Substitutions in a minibinder against a viral dUTPase

The target is a putative viral deoxyuridine 5'-triphosphate nucleotidohydrolase (dUTPase).

Target sequence: MSLISYNGLIKLIEQGIIDAPFENVNGASIDITLDEGFMIESKTNTNPVKLKNKETPCMVHVEGKSLVLPPKEFCLASSAETFNLPNNIAAEYKLKSSLARSGLQHMLAGWCDPGWYGSKLTLEFYNTLNFTELEIEAGMKIGQIVFYECEPVPDDNSYAAKGQYNNQSGVTGSKGVR

Starting minibinder sequence: MKVSLKYTLKEDGTISLPPEVVVDDDSKNVEVTVKYHPDDKTVEIIIKDGDKKKTVEIPAIKDAKVIVEMD

A model of the two together, with the target as the first chain:
């Protein structure tokens, strides 16, 4: 498995593996941008969500270009870019250091399996600050994506065949743990 | 049924009356109330469809267009 650097990343865009602009290519990553639309937790009076039973927390969709995320609050968001990973390419999302230093946390769930296709990346953010709201806005560079080349995953075992989150056109809530 | 509504939470803590409530079933007549809870820093949204009622409480966001699913 090898990290794909600048010239290889340009080729990935040319091949439609990601629909990012060429100016977003770095030495060993592609900057990704935030899309419109968010999901936030709604308050509930029920007992704990039982994750083993494929239960999920209550979420409410919020439309708009931006979200002012209150202190200690969680949200779902989406990349603007669409991914079409062949069976020999994996990817991994990384939050930008400047955003992390500003108190924005991304949950460590940014792995993209080979074969994952037709999808925008759902992003999970948390405002770690005690007092300060963080505004995120569509079009901002929210992170970077790293690509790896690997031996091809067989077609019948790839994410295209077995995955739960293909064809995601926007922010998508949890479908429950498998 | 999906109920789409927009509210504004002003800096003085008042909720602007939502002028835009859209229901994906035009045969339905819904009443929407939006309340700010300053001690909890939450916004409560109450949707009434005849005898049916749904309440959703979210973190206080200044300007939001919220979609609530109701039976």
């Amino acid at each position: 498995m090898s990290l794909i650097s600048y010239n290889g990343l340009i080729k990935l865009i040319e091949q439609g593996i990601i629909d990012a602009p060429f100016e977003n290519v770095n030495g060993a990553s592609i900057d990704i941008t935030l899309d419109e639309g968010f999901m936030i937790e709604s308050k509930t009076n029920t007992n704990p969500v039982k994750l083993k039973n494929k239960e999920t927390p209550c979420m409410v969709h919020v439309e708009g270009k931006s979200l002012v995320l209150p202190p200690k609050e969680f949200c779902l968001a989406s990349s603007a870019e669409t991914f079409n990973l062949p069976n020999n390419i994996a990817a991994e999302y990384k939050l930008k250091s400047s955003l992390a230093r500003s108190g924005l946390q991304h949950m460590l769930a940014g792995w993209c399996d080979p074969g994952w296709y037709g999808s925008k990346l759902t992003l999970e953010f948390y405002n770690t600050l005690n007092f300060t709201e963080l505004e995120i806005e569509a079009g901002m560079k929210i992170g970077q994506i790293v690509f790896y080349e690997c031996e091809p995953v067989p077609d019948d075992n790839s994410y295209a065949a077995k995955g739960q989150y293909n064809n995601q056109s926007g922010v998508t809530g949890s479908k429950g743990v498998r | 049924m999906k109920v789409s509504l927009k509210y504004t939470l002003k800096e003085d803590g008042t909720i602007s009356l939502p002028p835009e409530v859209v229901v994906d079933d035009d045969s339905k007549n819904v009443e929407v109330t939006v309340k700010y809870h300053p001690d909890d820093k939450t916004v409560e949204i109450i949707i009434k469809d005849g005898d049916k009622k749904k309440t959703v409480e979210i973190p206080a966001i200044k300007d939001a267009k919220v979609i609530v699913e109701m039976d």

All structures and effects on binding described here are computed estimates, and none has been tested by experiment.

1. Q: Binder K65, on strand 6, meets target E63 through a backbone hydrogen bond, packing and a salt bridge. Before K65F goes on an order sheet, does it hurt binding? A: Yes, predicted binding suffers, and the starting design remains the baseline. The variant has no reliable modeled placement, so its contacts cannot be read. A wholly nonpolar ring may be a poor neighbor for the acidic E63.

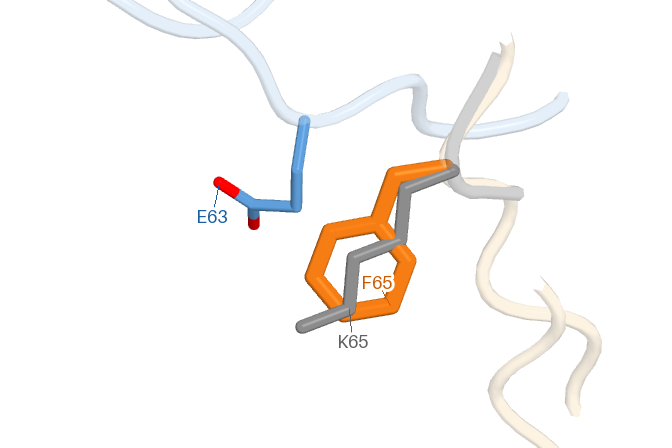
K65F beside target E63, with the old side chain in gray, the new one in orange and target residues in blue. Only one of the repeated predictions is pictured each time, with dashes for its possible hydrogen bonds; the discussion ignores those that don't recur across predictions.

2. Q: Binder V56, on strand 5, only grazes target S42 and V60. Does V56A reduce affinity? A: No, it raises predicted affinity, and this variant becomes the baseline. Alanine grazes the same residues, while binder I67 gains packing against target H61. The smaller side chain may let the binder settle more comfortably.

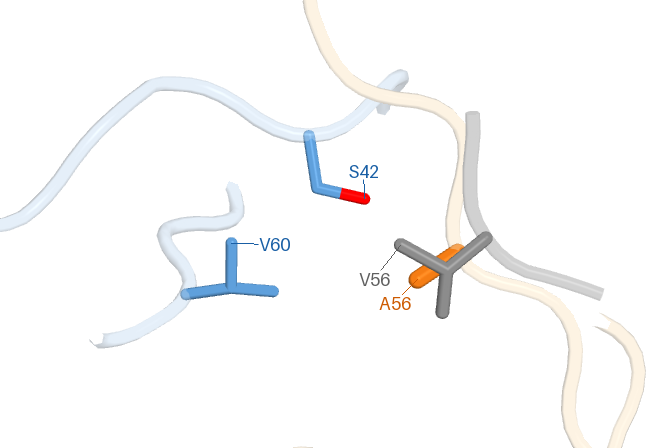
V56A with target S42 and V60.

3. Q: Binder E57, on strand 5, hydrogen bonds through its backbone to target S42 and K43, and its side chain packs and forms a salt bridge with K43. How is E57S expected to compare with the baseline? A: Binding is likely impaired, so E57 stays. Serine keeps the backbone bonds and some packing but loses the salt bridge. A short, neutral side chain probably offers the long target lysine too little.

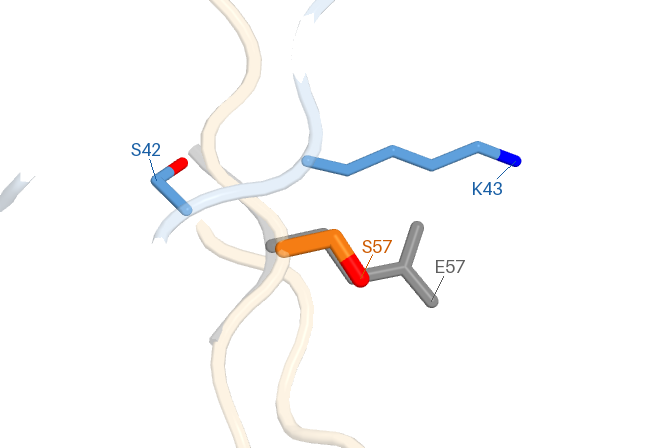
E57S with target S42 and K43.

4. Q: Binder P59, on strand 5, rests against target E73. May I ask whether P59F loosens the binder's hold? A: No, the predicted hold becomes much firmer, and P59F joins the baseline. Phenylalanine packs against target I40, L67, L69 and P70 as well as E73. Elsewhere, binder V66 reaches target V62, and binder E57 loses its salt bridge. The ring probably covers a hydrophobic patch that proline leaves exposed.

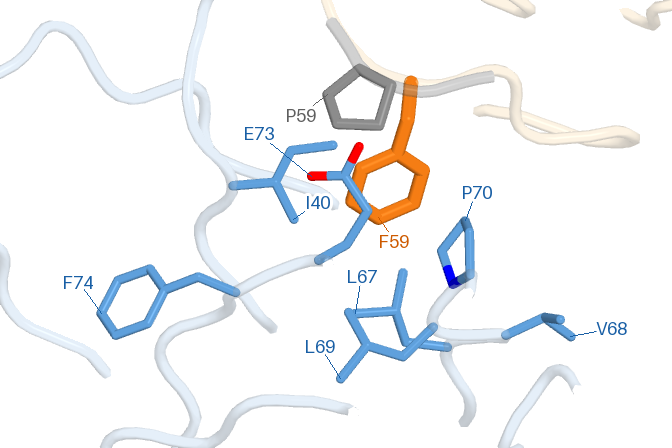
P59F among target I40, L67, L69, P70 and E73.

5. Q: Binder E57 has backbone bonds to target S42 and K43 and packs on K43. Binder K65 now has just a backbone bond and packing with target E63. Before we order E57I/K65H, does it harm binding? A: No, it is predicted to help, and both substitutions enter the baseline. I57 keeps the glutamate's contacts and adds target T44, while H65 keeps the lysine's. Binder I58 loses touch with target S42, and binder V66 with target V62. Isoleucine suits a strand and can lie along a lysine's hydrocarbon stem, but the gain cannot be assigned to either substitution alone.

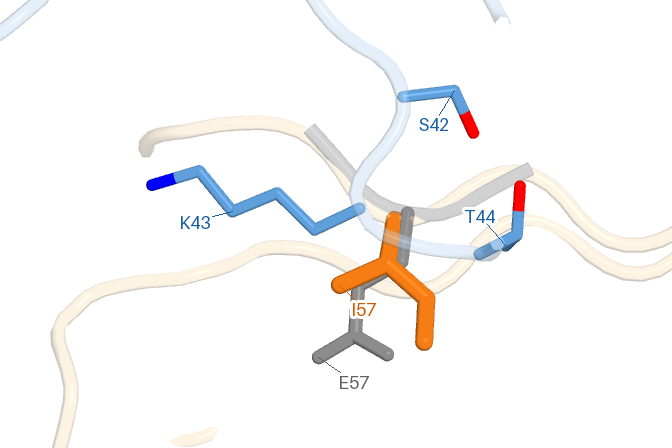
E57I with target S42, K43 and T44.

6. Q: Binder V66, on strand 6, packs against target V60. Does V66A lower affinity? A: No, predicted affinity stays about the same, and the baseline keeps valine. Alanine only brushes target V60 and H61, which suggests that the valine's packing contributes little.

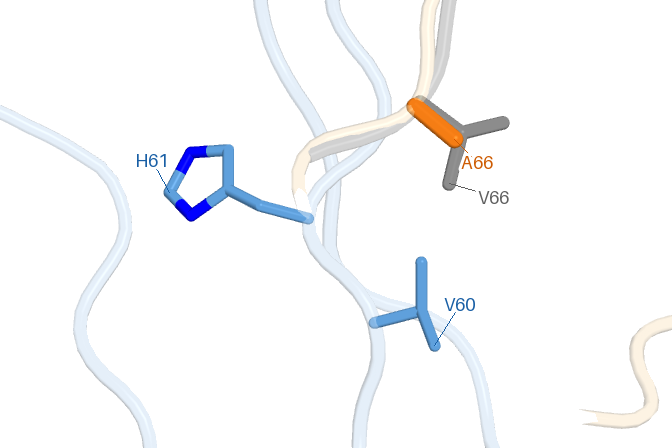
V66A with target V60 and H61.

7. Q: Binder I57 makes backbone bonds to target S42 and K43 and lies against K43 and T44. Its neighbor I58 packs on target I40 and V60. What outcome is expected for I57H/I58T? A: Binding is likely severely impaired, so both isoleucines stay. The binder adopts a different pose, in which neither new residue keeps a stable contact with the target. More polar side chains may undermine the hydrophobic packing of strand 5, though their separate effects are unknown.

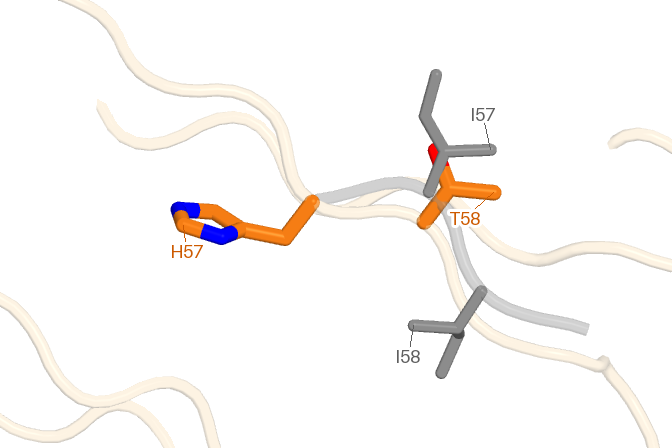
I57H/I58T with the baseline binder overlaid on the variant's pose, and no target residue near enough to be drawn.

8. Q: Binder F59 sits against target I40, L67, L69, P70 and E73. If you don't mind my asking, does F59A weaken the hold? A: Yes, the predicted hold is greatly reduced, and F59 is retained. Alanine reaches only target E73. Since alanine also lacks proline's backbone constraint, the earlier gain from P59F probably comes from adding the ring rather than simply removing proline.

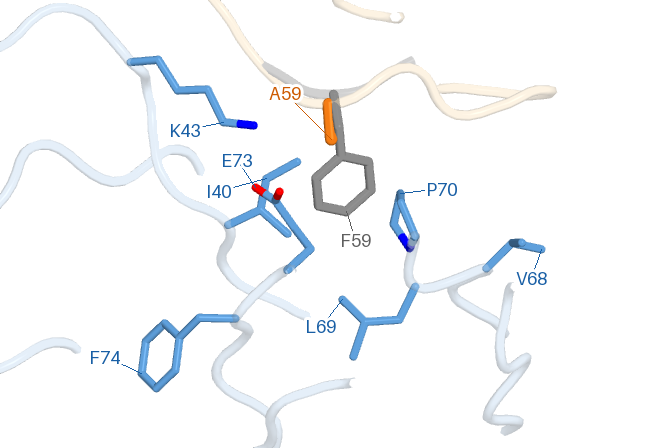
F59A with target I40, L69, P70 and E73.

9. Q: Binder V66 touches target V60, while binder I67, also on strand 6, has a backbone bond to target H61 and packs on E63. Before V66Q/I67Y is ordered, does it hurt binding? A: Yes, predicted binding suffers badly, and the baseline stands. Q66 still touches target V60, and Y67 keeps the old contacts while adding packing and another hydrogen bond with target H61. Binder I58 and V68 also gain packing, on target S42 and V60 respectively. These contacts do not explain the loss, and neither substitution can be singled out.

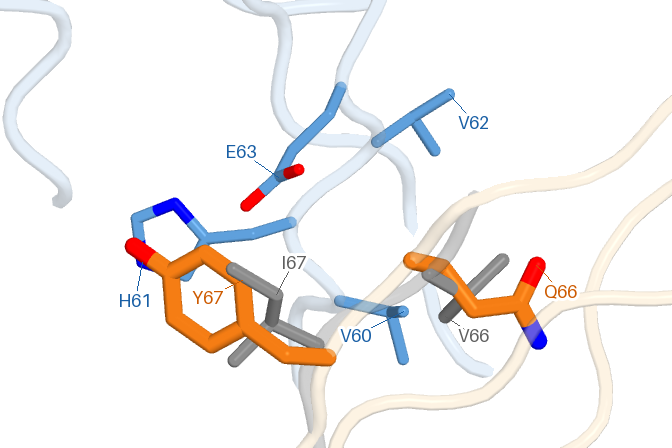
V66Q/I67Y with target V60, H61, V62 and E63.

10. Q: Binder I67 pairs its backbone with target H61 and leans on target E63. Does I67M reduce affinity? A: No, it leaves predicted affinity roughly as it is, and I67 stays. Methionine keeps the backbone bond but packs on H61 instead of E63. Binder V66 picks up target V62, and binder V68 picks up target V60. The backbone pairing may matter more than which neighbor the side chain touches.

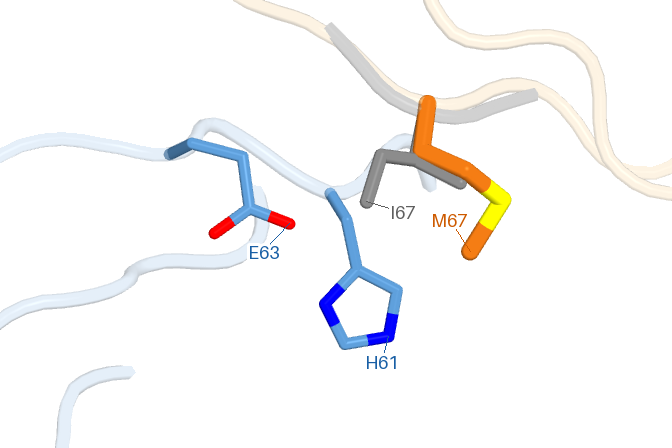
I67M with target H61 and E63.

11. Q: Binder A56 makes only glancing contact with target S42, T44 and V60. How should we expect A56N to fare against the baseline? A: Binding is likely much poorer, so alanine remains. Asparagine hydrogen bonds to target S42 and packs on S42 and V60. Binder I58 also gains target S42, but binder I57 loses target T44. With alanine ahead of both valine and asparagine, space here seems tight, and a new hydrogen bond may not repay the crowding.

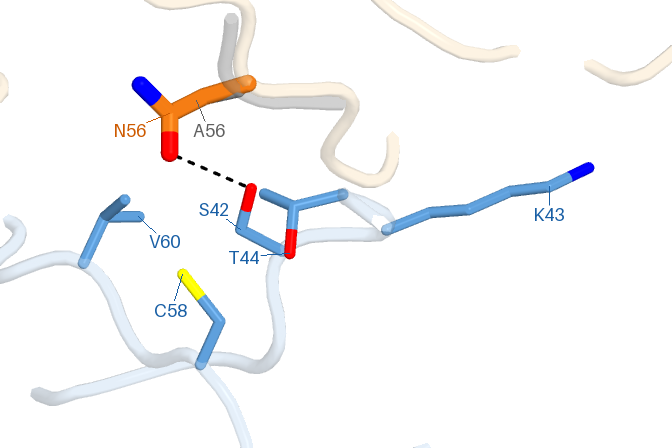
A56N with target S42, K43, T44 and V60.

12. Q: Binder F59 covers target I40, L67, L69, P70 and E73, and binder H65 has a backbone bond and packing with target E63. Might I ask whether F59Y/H65N reduces the hold? A: Yes, the modeled hold is weaker, and neither substitution is kept. Tyrosine retains target I40, P70 and E73 and hydrogen bonds to the backbone of target V68, but loses L67 and L69. N65 keeps the histidine's contacts and adds a hydrogen bond to E63. The lost leucine packing could outweigh the new bonds, although N65 may also contribute to the decline.

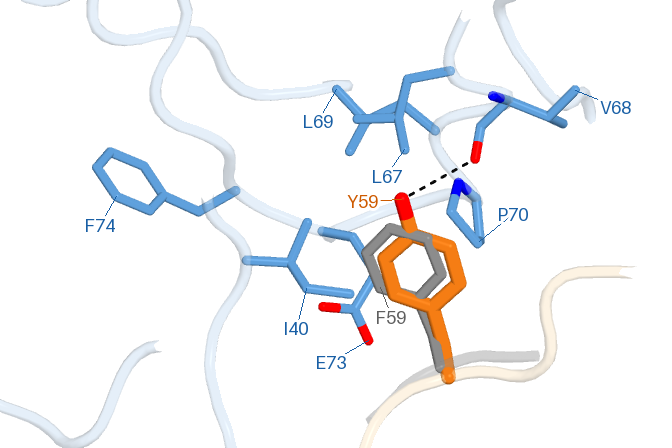
F59Y with target I40, L67, V68, L69, P70 and E73.

13. Q: Binder L5, on strand 1, has no lasting contact with the target, while binder F59 packs on target I40, L67, L69, P70 and E73. Before we list L5I/F59P for ordering, does it harm binding? A: Yes, predicted binding falls sharply, and the baseline is unchanged. I5 likewise makes no lasting contact, and proline touches only target E73. Binder I57 loses target T44, binder I58 trades target V60 for S42, and binder I61 gains target L67. The missing ring is the likelier cause, though this pair alone cannot establish that.

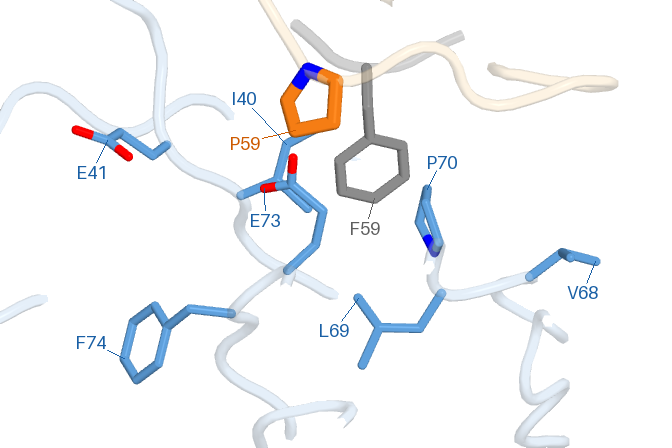
F59P with target I40, L69, P70 and E73.

14. Q: With L5 left in place, does F59P, which replaces the same ring beside target I40, L67, L69, P70 and E73, lower affinity? A: Yes, it greatly lowers predicted affinity, so F59 stays. Proline again reaches only target E73. This substitution is enough for a large loss without L5I, presumably because it uncovers the hydrophobic patch.

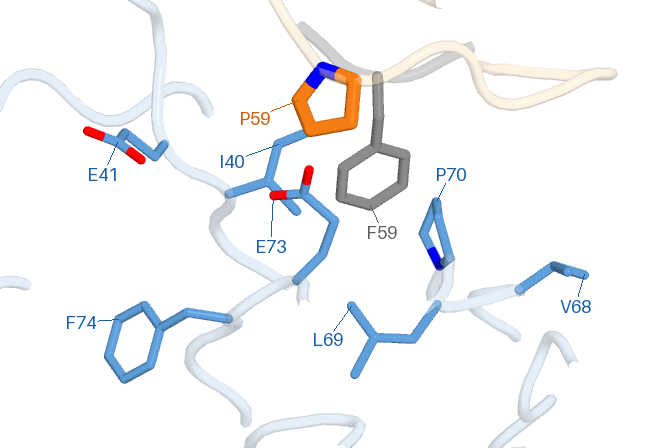
F59P on its own, with target I40, L69, P70 and E73.

15. Q: Binder F59 touches both that hydrophobic patch and the acidic target E73. What is the expected result of F59Q? A: Binding is likely far weaker than the baseline's, and the variant is set aside. Glutamine packs on and hydrogen bonds to E73 but loses target I40, L67, L69 and P70. A polar bond at the rim apparently cannot replace broad nonpolar contact.

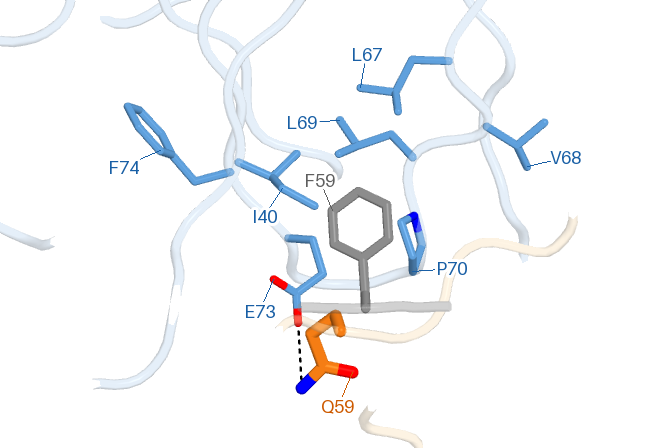
F59Q with target I40, L67, L69, P70 and E73.

16. Q: Binder I67 has its backbone bond to target H61 and its side chain against target E63. Could you tell me whether I67V loosens the hold? A: No, the predicted hold is essentially unaffected, and the baseline keeps isoleucine. Valine preserves both contacts and is also well suited to a strand, so the extra carbon seems dispensable.

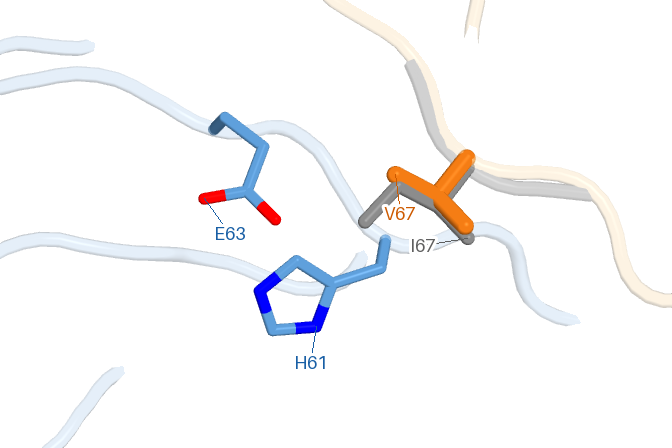
I67V with target H61 and E63.

17. Q: Binder F59 lies on target I40, L67, L69 and P70, next to the negative charge of E73. Before F59R goes on the order sheet, does it hurt binding? A: Yes, predicted binding suffers heavily, and F59 remains. Arginine forms a salt bridge with target E73, hydrogen bonds to the backbone of target V68 and packs on P70, but loses I40, L67 and L69. Binder I58 gains target S42, while binder I57 loses target T44. Even a complementary charge seems a poor exchange for the hydrophobic packing.

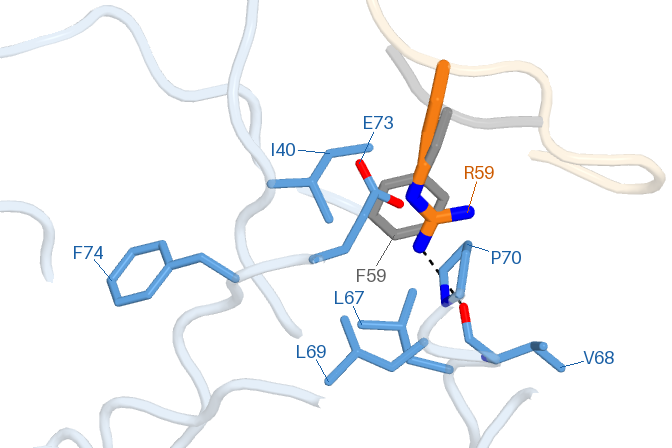
F59R with target I40, L67, V68, L69, P70 and E73.

The best design is the baseline from variant 5, carrying V56A/E57I/P59F/K65H. It is predicted to bind far better than the starting design, and its interface is modeled with confidence.

Final minibinder sequence: MKVSLKYTLKEDGTISLPPEVVVDDDSKNVEVTVKYHPDDKTVEIIIKDGDKKKTAIIFAIKDAHVIVEMD

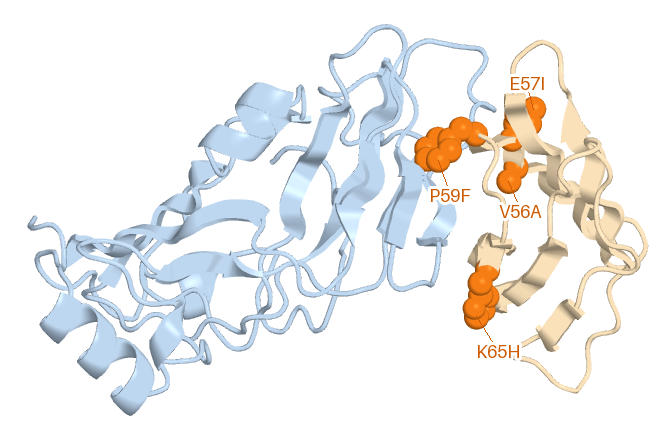
The whole final complex, with the target in pale blue, the binder in pale orange and the side chains that differ from the start as orange spheres.

The predictions favor a binder whose strands 5 and 6 pair with the target backbone, joining binder position 57 to target K43, 65 to E63 and 67 to H61. The clearest side-chain preference is phenylalanine at binder position 59, against target I40, L67, L69, P70 and E73. Beside it, the favored arrangement has a small alanine at 56, isoleucine at 57 along target K43 and T44, and isoleucine at 58 against target I40 and V60. Binder I61 adds packing on target V62. Histidine is accommodated at 65, though its own contribution is unresolved. Position 66 tolerates valine or alanine, and 67 tolerates isoleucine, valine or methionine.

The predictions argue against small, polar or charged replacements for F59, larger residues at 56, serine at 57 and phenylalanine at 65. They also disfavor the pairs I57H/I58T, V66Q/I67Y and F59Y/H65N. On this surface, they favor preserving the hydrophobic fit over trading it for an extra hydrogen bond or salt bridge.